The target was the YlxR domain-containing protein from Meiothermus.

Target sequence: MPGKHIPIRQCVACRTRRPKRELLRIVLGEAGPVIDPTGRRPGRGAYVCPDNPECWSEKKLRRFAGAKATELSQALRTLLEGLLPRPS

Starting nanobody (VHH), numbered sequentially along the chain: EVQLQASGGGLVQAGGSLRLSCAASGSSFKVIYMAWYRQSPGKERELVAKSIGGRIYYADSVKGRFTISNDAAKNTVDLQMNSLKPEDTAVYYCNAFVSLLSGGDGVFEHVWGQGTQVTVSS

Predicted starting complex, target first:
């Protein structure tokens, strides 16, 4: 198709619709959610804002991740706050 | 490819000040956030200050003495370090979390600067 299009996805935490390339991809794996910063992991993708710490809270992630929401929240903070883990 | 260029380190006496600067450059990228880390010999790299989404985070050991500021239009982050102590001696690294804008999907990565030595003498 000539011209440009920008895929839009909805953040699982805040429900804001944004260009897909501005959202961090999460894949539900066998052992729970896995963060996919390259977008290359196989599986069903979900998306989260990487620039809004409120979107990484356990509370806002529970609808998407259920029992794994704490684990996902901690993984997001680890990735987005650098090399060292940081307790919330 | 995105590169970070840091500057402003050096030798200073206790009680003194330094200002570190870091700029991100490259093609087809967007900075999500920028931060400063430091590492002393034999210790793990630790967060010093981070600016993300309009929020600012500081390590407890630098609160009230260090100030982070960033300029999104220039893709720069600065760290003003006041009231320096010998225990602030470390290599300081700037870090950026970026989205690479090639294609329709975002590819996110951390980019690290080379590090700049800060030495605080008593």

All structures and changes in binding described here were predicted computationally, and none was observed in an experiment.

The first mutant, p.Leu101Ile/p.Phe108Met, was predicted to destabilize the complex relative to its parent, the starting nanobody. In the parent's CDR3, Leu101 lay against target Arg21, while Phe108 rested on target Glu22, Leu23, Leu24 and Pro50 and shared a backbone hydrogen bond with Pro37. The mutant could not be placed reliably on the target. A flexible methionine may have substituted poorly for the flat ring, although neither mutation was tested alone.

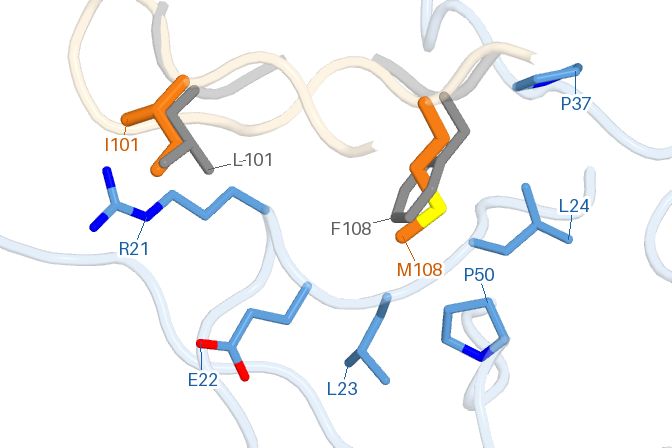
The p.Leu101Ile/p.Phe108Met sites, with old side chains in gray, new ones in orange, and target residues including Arg21, Leu24 and Pro50 in blue. These views use one predicted model apiece and draw its polar contacts as dashes; a bond that most other predictions lack is treated as absent in the text.

The CDR3 mutation p.Phe97Leu was predicted to be damaging. Phe97 had made hydrophobic contact with target Leu80, and with leucine the binding mode became uncertain. Since leucine is also nonpolar, the size or shape of the ring probably mattered.

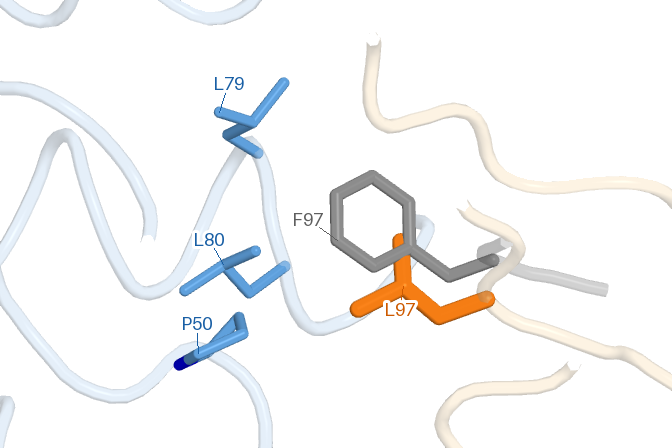
The p.Phe97Leu site with target Pro50, Leu79 and Leu80.

With p.Tyr33Pro in CDR1, the modelled interaction got weaker. Tyr33 had hydrogen-bonded to the backbone of target Leu80. Proline cannot donate such a bond and may also have distorted the loop, but no dependable structure emerged to show this.

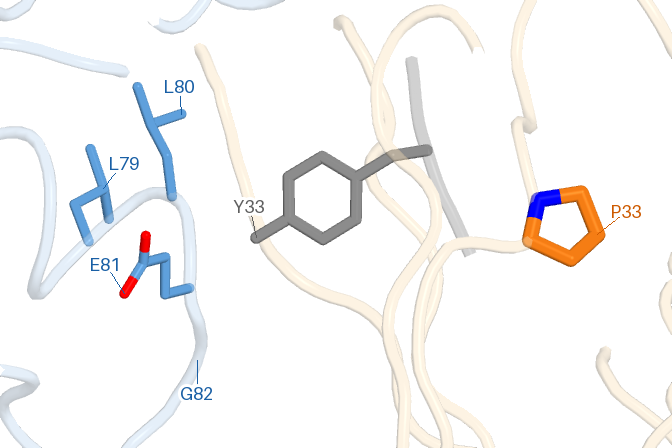
The p.Tyr33Pro site beside target Leu79 to Gly82.

The CDR3 mutant p.Ser99Thr/p.Phe108Tyr was expected to be a weaker binder. Ser99 had hydrogen-bonded to the backbone of target Arg21, and Phe108 had occupied the patch around target Leu24. The new contacts were unresolved, so either the added methyl or the added hydroxyl could have crowded its site.

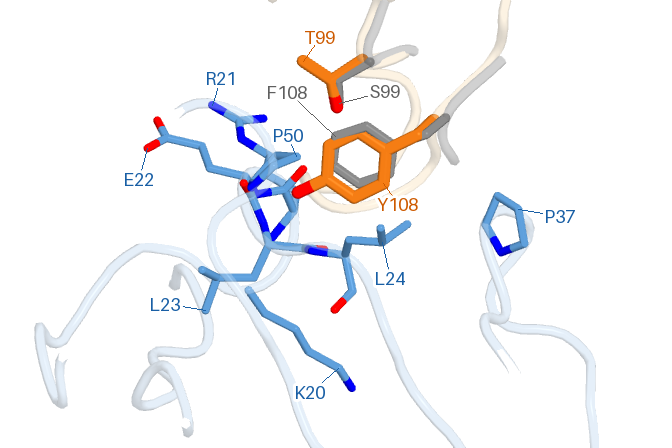
The p.Ser99Thr/p.Phe108Tyr sites with target Arg21, Leu24, Pro37 and Pro50.

Combining p.Lys50Tyr/p.Tyr57Leu/p.Leu101Asp was predicted to destabilize the complex. In CDR2, Lys50 had donated hydrogen bonds to the backbone of target Leu80 and Glu81, whereas Tyr57 only grazed target Pro53. Losing the lysine's amino group, or the nonpolar contact of Leu101 with target Arg21, might explain why no clear binding mode remained.

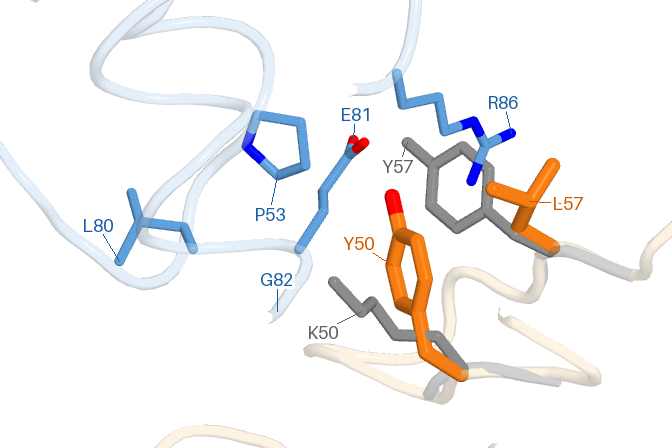
The p.Lys50Tyr/p.Tyr57Leu sites with target Pro53, Leu80 and Glu81.

The mutant p.Tyr33Ile/p.Ser99Gly/p.Phe108Ile gave a weaker modelled interaction. It removed the hydroxyls that had bonded to the target backbone at Leu80 and Arg21, along with the ring beside target Leu24. Its placement was uncertain, and these losses could not be separated.

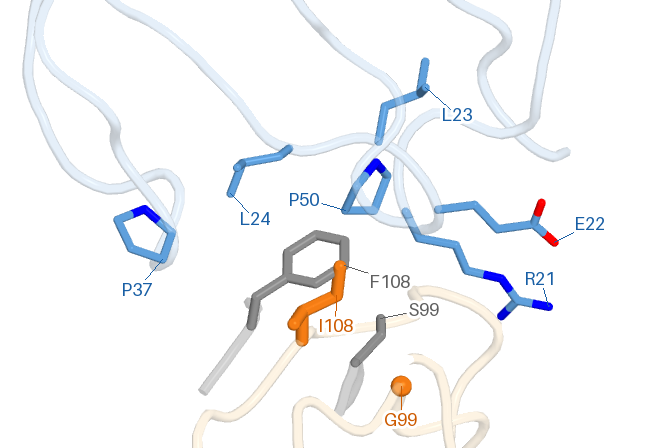
The p.Ser99Gly/p.Phe108Ile sites with target Arg21, Leu24 and Pro50.

In CDR3, p.Phe108Leu/p.His110Gly was predicted to be damaging. His110 had hydrogen-bonded to the backbone of target Leu79. The mutant's contacts could not be assigned, but leucine may have underfilled the phenylalanine site, or glycine may have loosened the loop.

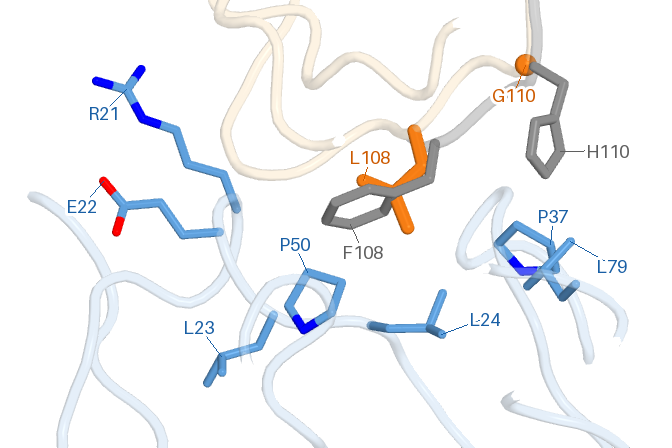
The p.Phe108Leu/p.His110Gly sites with target Leu24, Pro50 and Leu79.

The CDR3 pair p.Gly104Tyr/p.Gly106Ser was predicted to stabilize the complex, and this mutant became the parent. Gly104 had only brushed target Pro7, whereas Tyr104 lay against Lys4, Ile6 and Pro7. Gly106 had skirted target Arg21 and Pro37, whereas Ser106 contacted Lys20 and Tyr47 and hydrogen-bonded to the Leu23 backbone. Elsewhere, binder Ile52 and Tyr57 gained contacts with target Leu80 and Glu81, respectively, while Asp105 and Val107 lost their packing against target Lys20 and Thr38. The new side chains plausibly filled unused space and stiffened the loop.

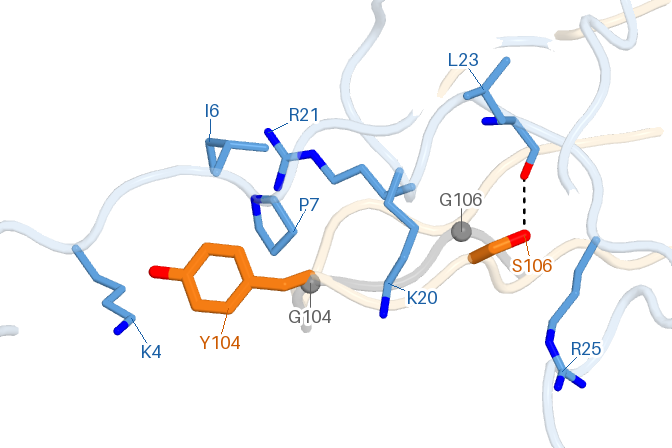
The p.Gly104Tyr/p.Gly106Ser sites with target Ile6, Pro7, Lys20 and Leu23.

The mutant p.Arg55Lys/p.Tyr57Ile/p.Asp105Glu was expected to be a stronger binder and replaced the parent. Like the arginine before it, Lys55 in CDR2 touched target Pro53 and formed a salt bridge with Glu81. Ile57 still met target Glu81 but lacked the tyrosine's hydrogen bond, and Glu105 preserved the salt bridge to target Lys20. Charge pairing was thus conserved, and the contacts did not explain the gain.

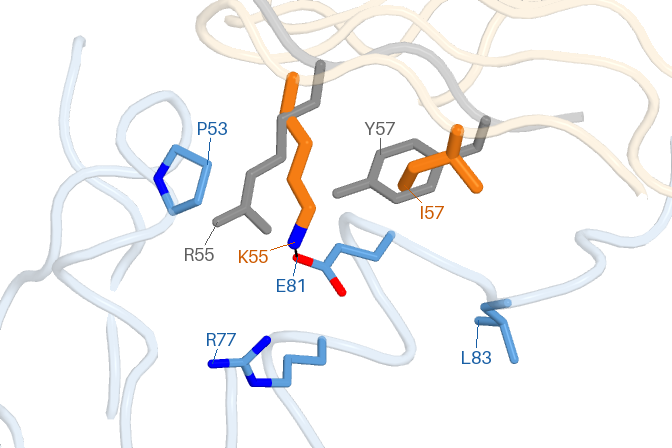
The p.Arg55Lys/p.Tyr57Ile sites with target Pro53, Arg77 and Glu81.

With p.Tyr104Glu/p.Glu105Arg, the modelled interaction got weaker. Glu104 retained the contact with target Pro7 but lost Ile6. Arg105 gave up the salt bridge to target Lys20, instead hydrogen-bonding to the Thr38 backbone and lying against Gly39 and the like-charged Arg40. Reduced nonpolar contact and repulsion from this basic surface probably both contributed.

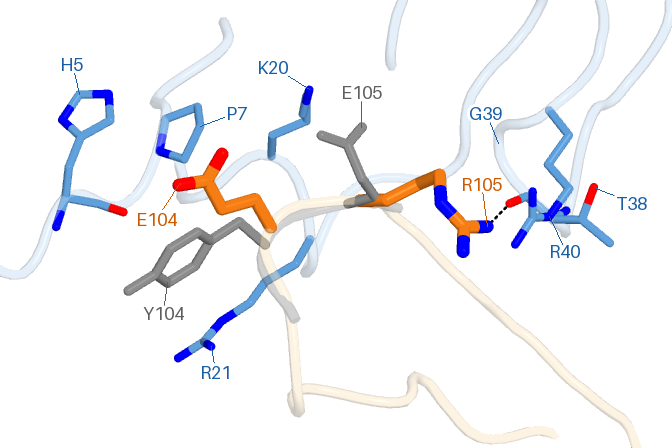
The p.Tyr104Glu/p.Glu105Arg sites with target Pro7, Lys20, Thr38 and Arg40.

The pair p.Lys55Tyr/p.Ser106Ile was predicted to destabilize the complex severely. Tyrosine could not reproduce the salt bridge from Lys55 to target Glu81, and isoleucine lacked the hydroxyl through which Ser106 engaged the backbone of target Leu23 and Arg25 in this parent. Either loss, or the added bulk, may have left the binding mode undefined.

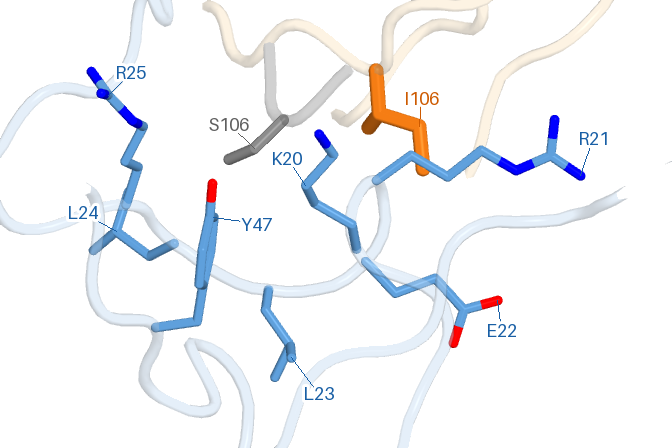
The p.Ser106Ile site with target Lys20, Leu23, Arg25 and Tyr47.

The mutant p.Tyr104Phe/p.Phe108Leu was expected to be a much weaker binder. No reliable complex was obtained. Position 104 kept a ring suited to target Ile6 and Pro7, so losing the ring that covered target Leu23, Leu24 and Pro50 seemed the likelier cause, though it was not isolated.

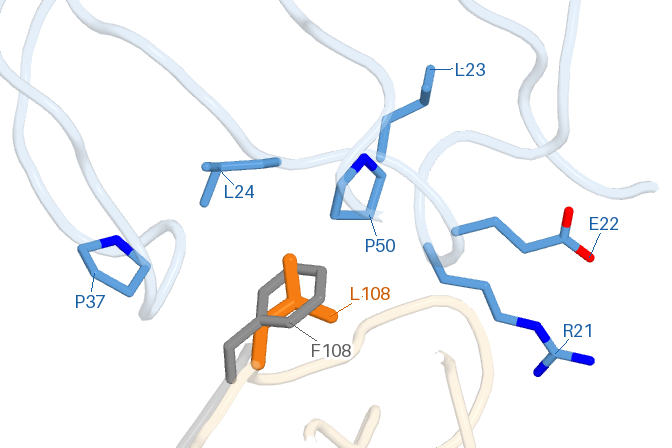
The p.Phe108Leu site with target Leu23, Leu24, Pro37 and Pro50.

On its own, p.Leu101Phe was predicted to be damaging. Phe101 still lay against target Arg21 but lost the hydrogen bond that the Leu101 backbone had made to it. Although some contacts formed elsewhere, CDR2 lost the Lys55 salt bridge and Ile57 contact with target Glu81, and the Ile52 contact with target Leu80. The larger side chain may have altered how the whole nanobody sat.

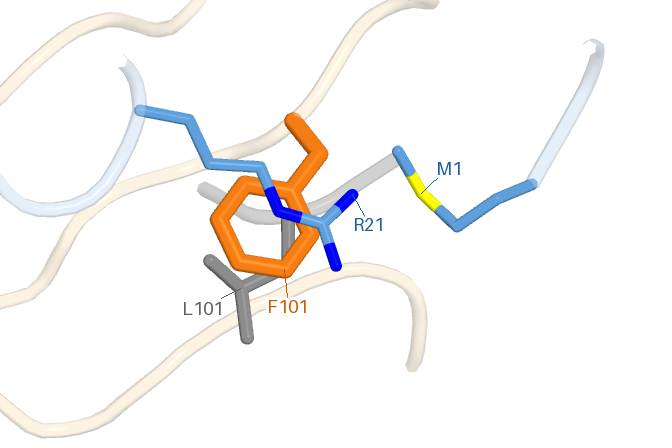
The p.Leu101Phe site with target Met1 and Arg21.

With p.Lys55Tyr/p.Leu100Phe/p.Leu101Pro, the modelled interaction got far weaker. Leu100 had scarcely reached target Arg21, but Leu101 had bonded to it through its backbone, whose geometry proline could have disturbed. The charge that paired with target Glu81 was also removed. Without a trustworthy placement, these explanations remained open.

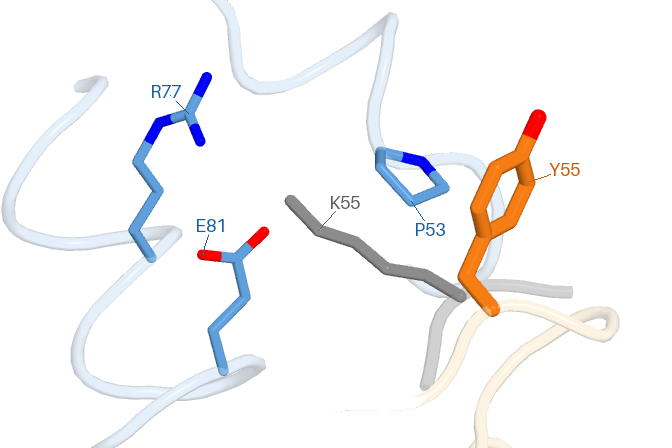
The p.Lys55Tyr site with target Pro53, Arg77 and Glu81.

The mutation p.Tyr33Glu was predicted to be highly damaging. In this parent, Tyr33 rested against target Leu80. The mutant had no well-defined binding mode, perhaps because a carboxylate is costly to bury against a leucine.

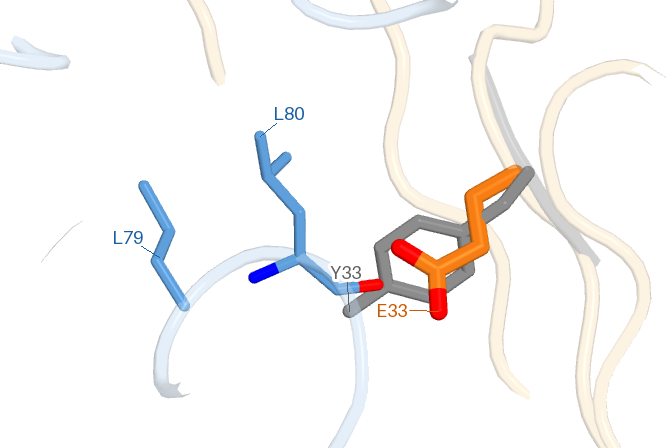
The p.Tyr33Glu site with target Leu79 and Leu80.

The pair p.Leu100Asp/p.Ser106Thr was predicted to destabilize the complex greatly. Asp100 lost the leucine's marginal contact with target Arg21. Thr106 only skimmed target Arg21 and Pro37 to Gly39, without the serine's hydrogen bonds to Leu23 and Arg25. The nanobody shifted, and its Lys30 lost a salt bridge to target Asp51. Position 106 may have had no room for a branched side chain, although the aspartate could also have contributed.

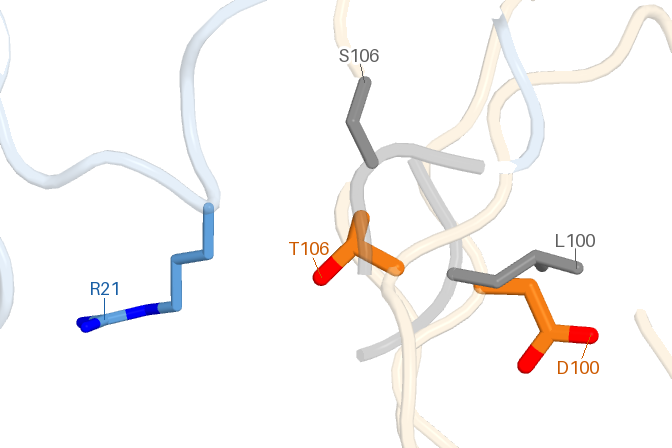
The p.Leu100Asp/p.Ser106Thr sites with target Arg21.

The mutation p.His110Ala was predicted to be advantageous and was carried forward. In this parent, His110 made only glancing contact with target Leu79, and Ala110 made no persistent contact, so the contacts offered no explanation. The result suggested that the histidine was dispensable, and that the earlier p.Phe108Leu/p.His110Gly mutant may have suffered from the leucine or from glycine's flexibility.

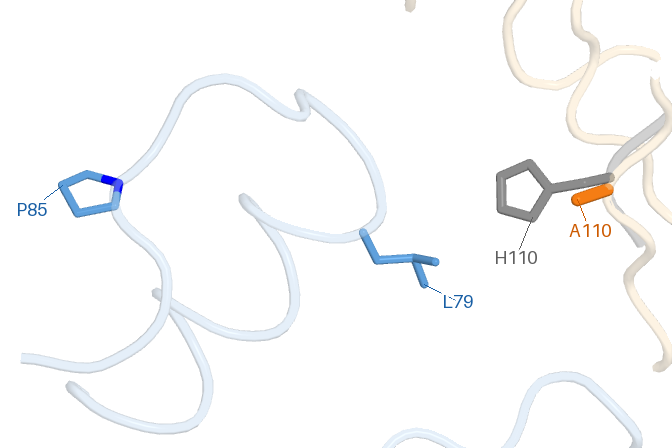
The p.His110Ala site with target Leu79 and Pro85.

The mutant p.Phe108Trp was expected to be a far weaker binder. Phe108 had fitted among target Leu23, Leu24, Pro37 and Pro50 while keeping its backbone hydrogen bond with Pro37. The mutant could not be positioned with confidence, suggesting that aromatic character was insufficient and that the indole was too large.

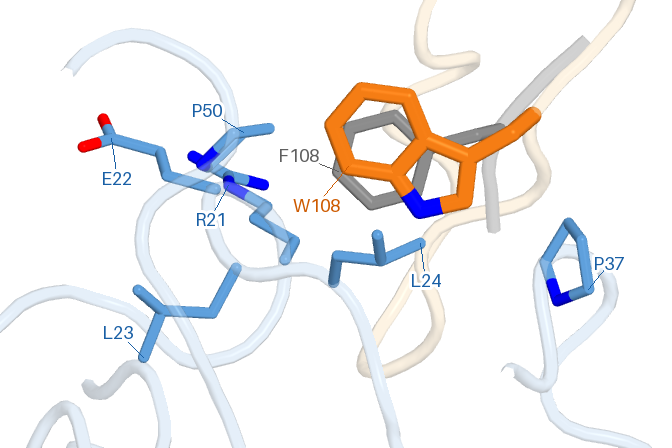
The p.Phe108Trp site with target Leu23, Leu24, Pro37 and Pro50.

The best design overall carried p.Arg55Lys/p.Tyr57Ile/p.Gly104Tyr/p.Asp105Glu/p.Gly106Ser/p.His110Ala. Its interface was modelled with confidence, and it was expected to be a much stronger binder than the starting nanobody.

Its sequence was: EVQLQASGGGLVQAGGSLRLSCAASGSSFKVIYMAWYRQSPGKERELVAKSIGGKIIYADSVKGRFTISNDAAKNTVDLQMNSLKPEDTAVYYCNAFVSLLSGYESVFEAVWGQGTQVTVSS

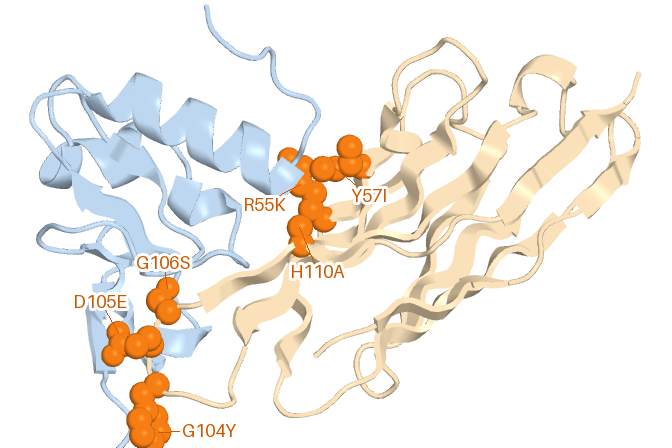
The whole final complex, with the target in pale blue, the binder in pale orange and side chains differing from the start as orange spheres.

Taken together, the predictions favored a closely fitted CDR3. Phenylalanine at 108 suited the target's Leu23, Leu24, Pro37 and Pro50; every mutant replacing it fared worse, although only tryptophan was tested alone. The preferred loop also had leucine at 101 against target Arg21, tyrosine at 104 over Ile6 and Pro7, an acidic residue at 105 facing Lys20, and a small serine at 106 bonding to the target backbone, with the evidence for the last three coming from combined mutations. Alanine was preferred to histidine at 110.

Around target Leu80 and Glu81, the predictions favored aromatic rings at binder positions 33 and 97, a lysine at 50 to reach the backbone, and a positive charge at 55. They argued against proline or glutamate at 33, leucine at 97, phenylalanine at 101 and a resized side chain at 108 and, less directly, against a positive charge at 105 or branching at 106.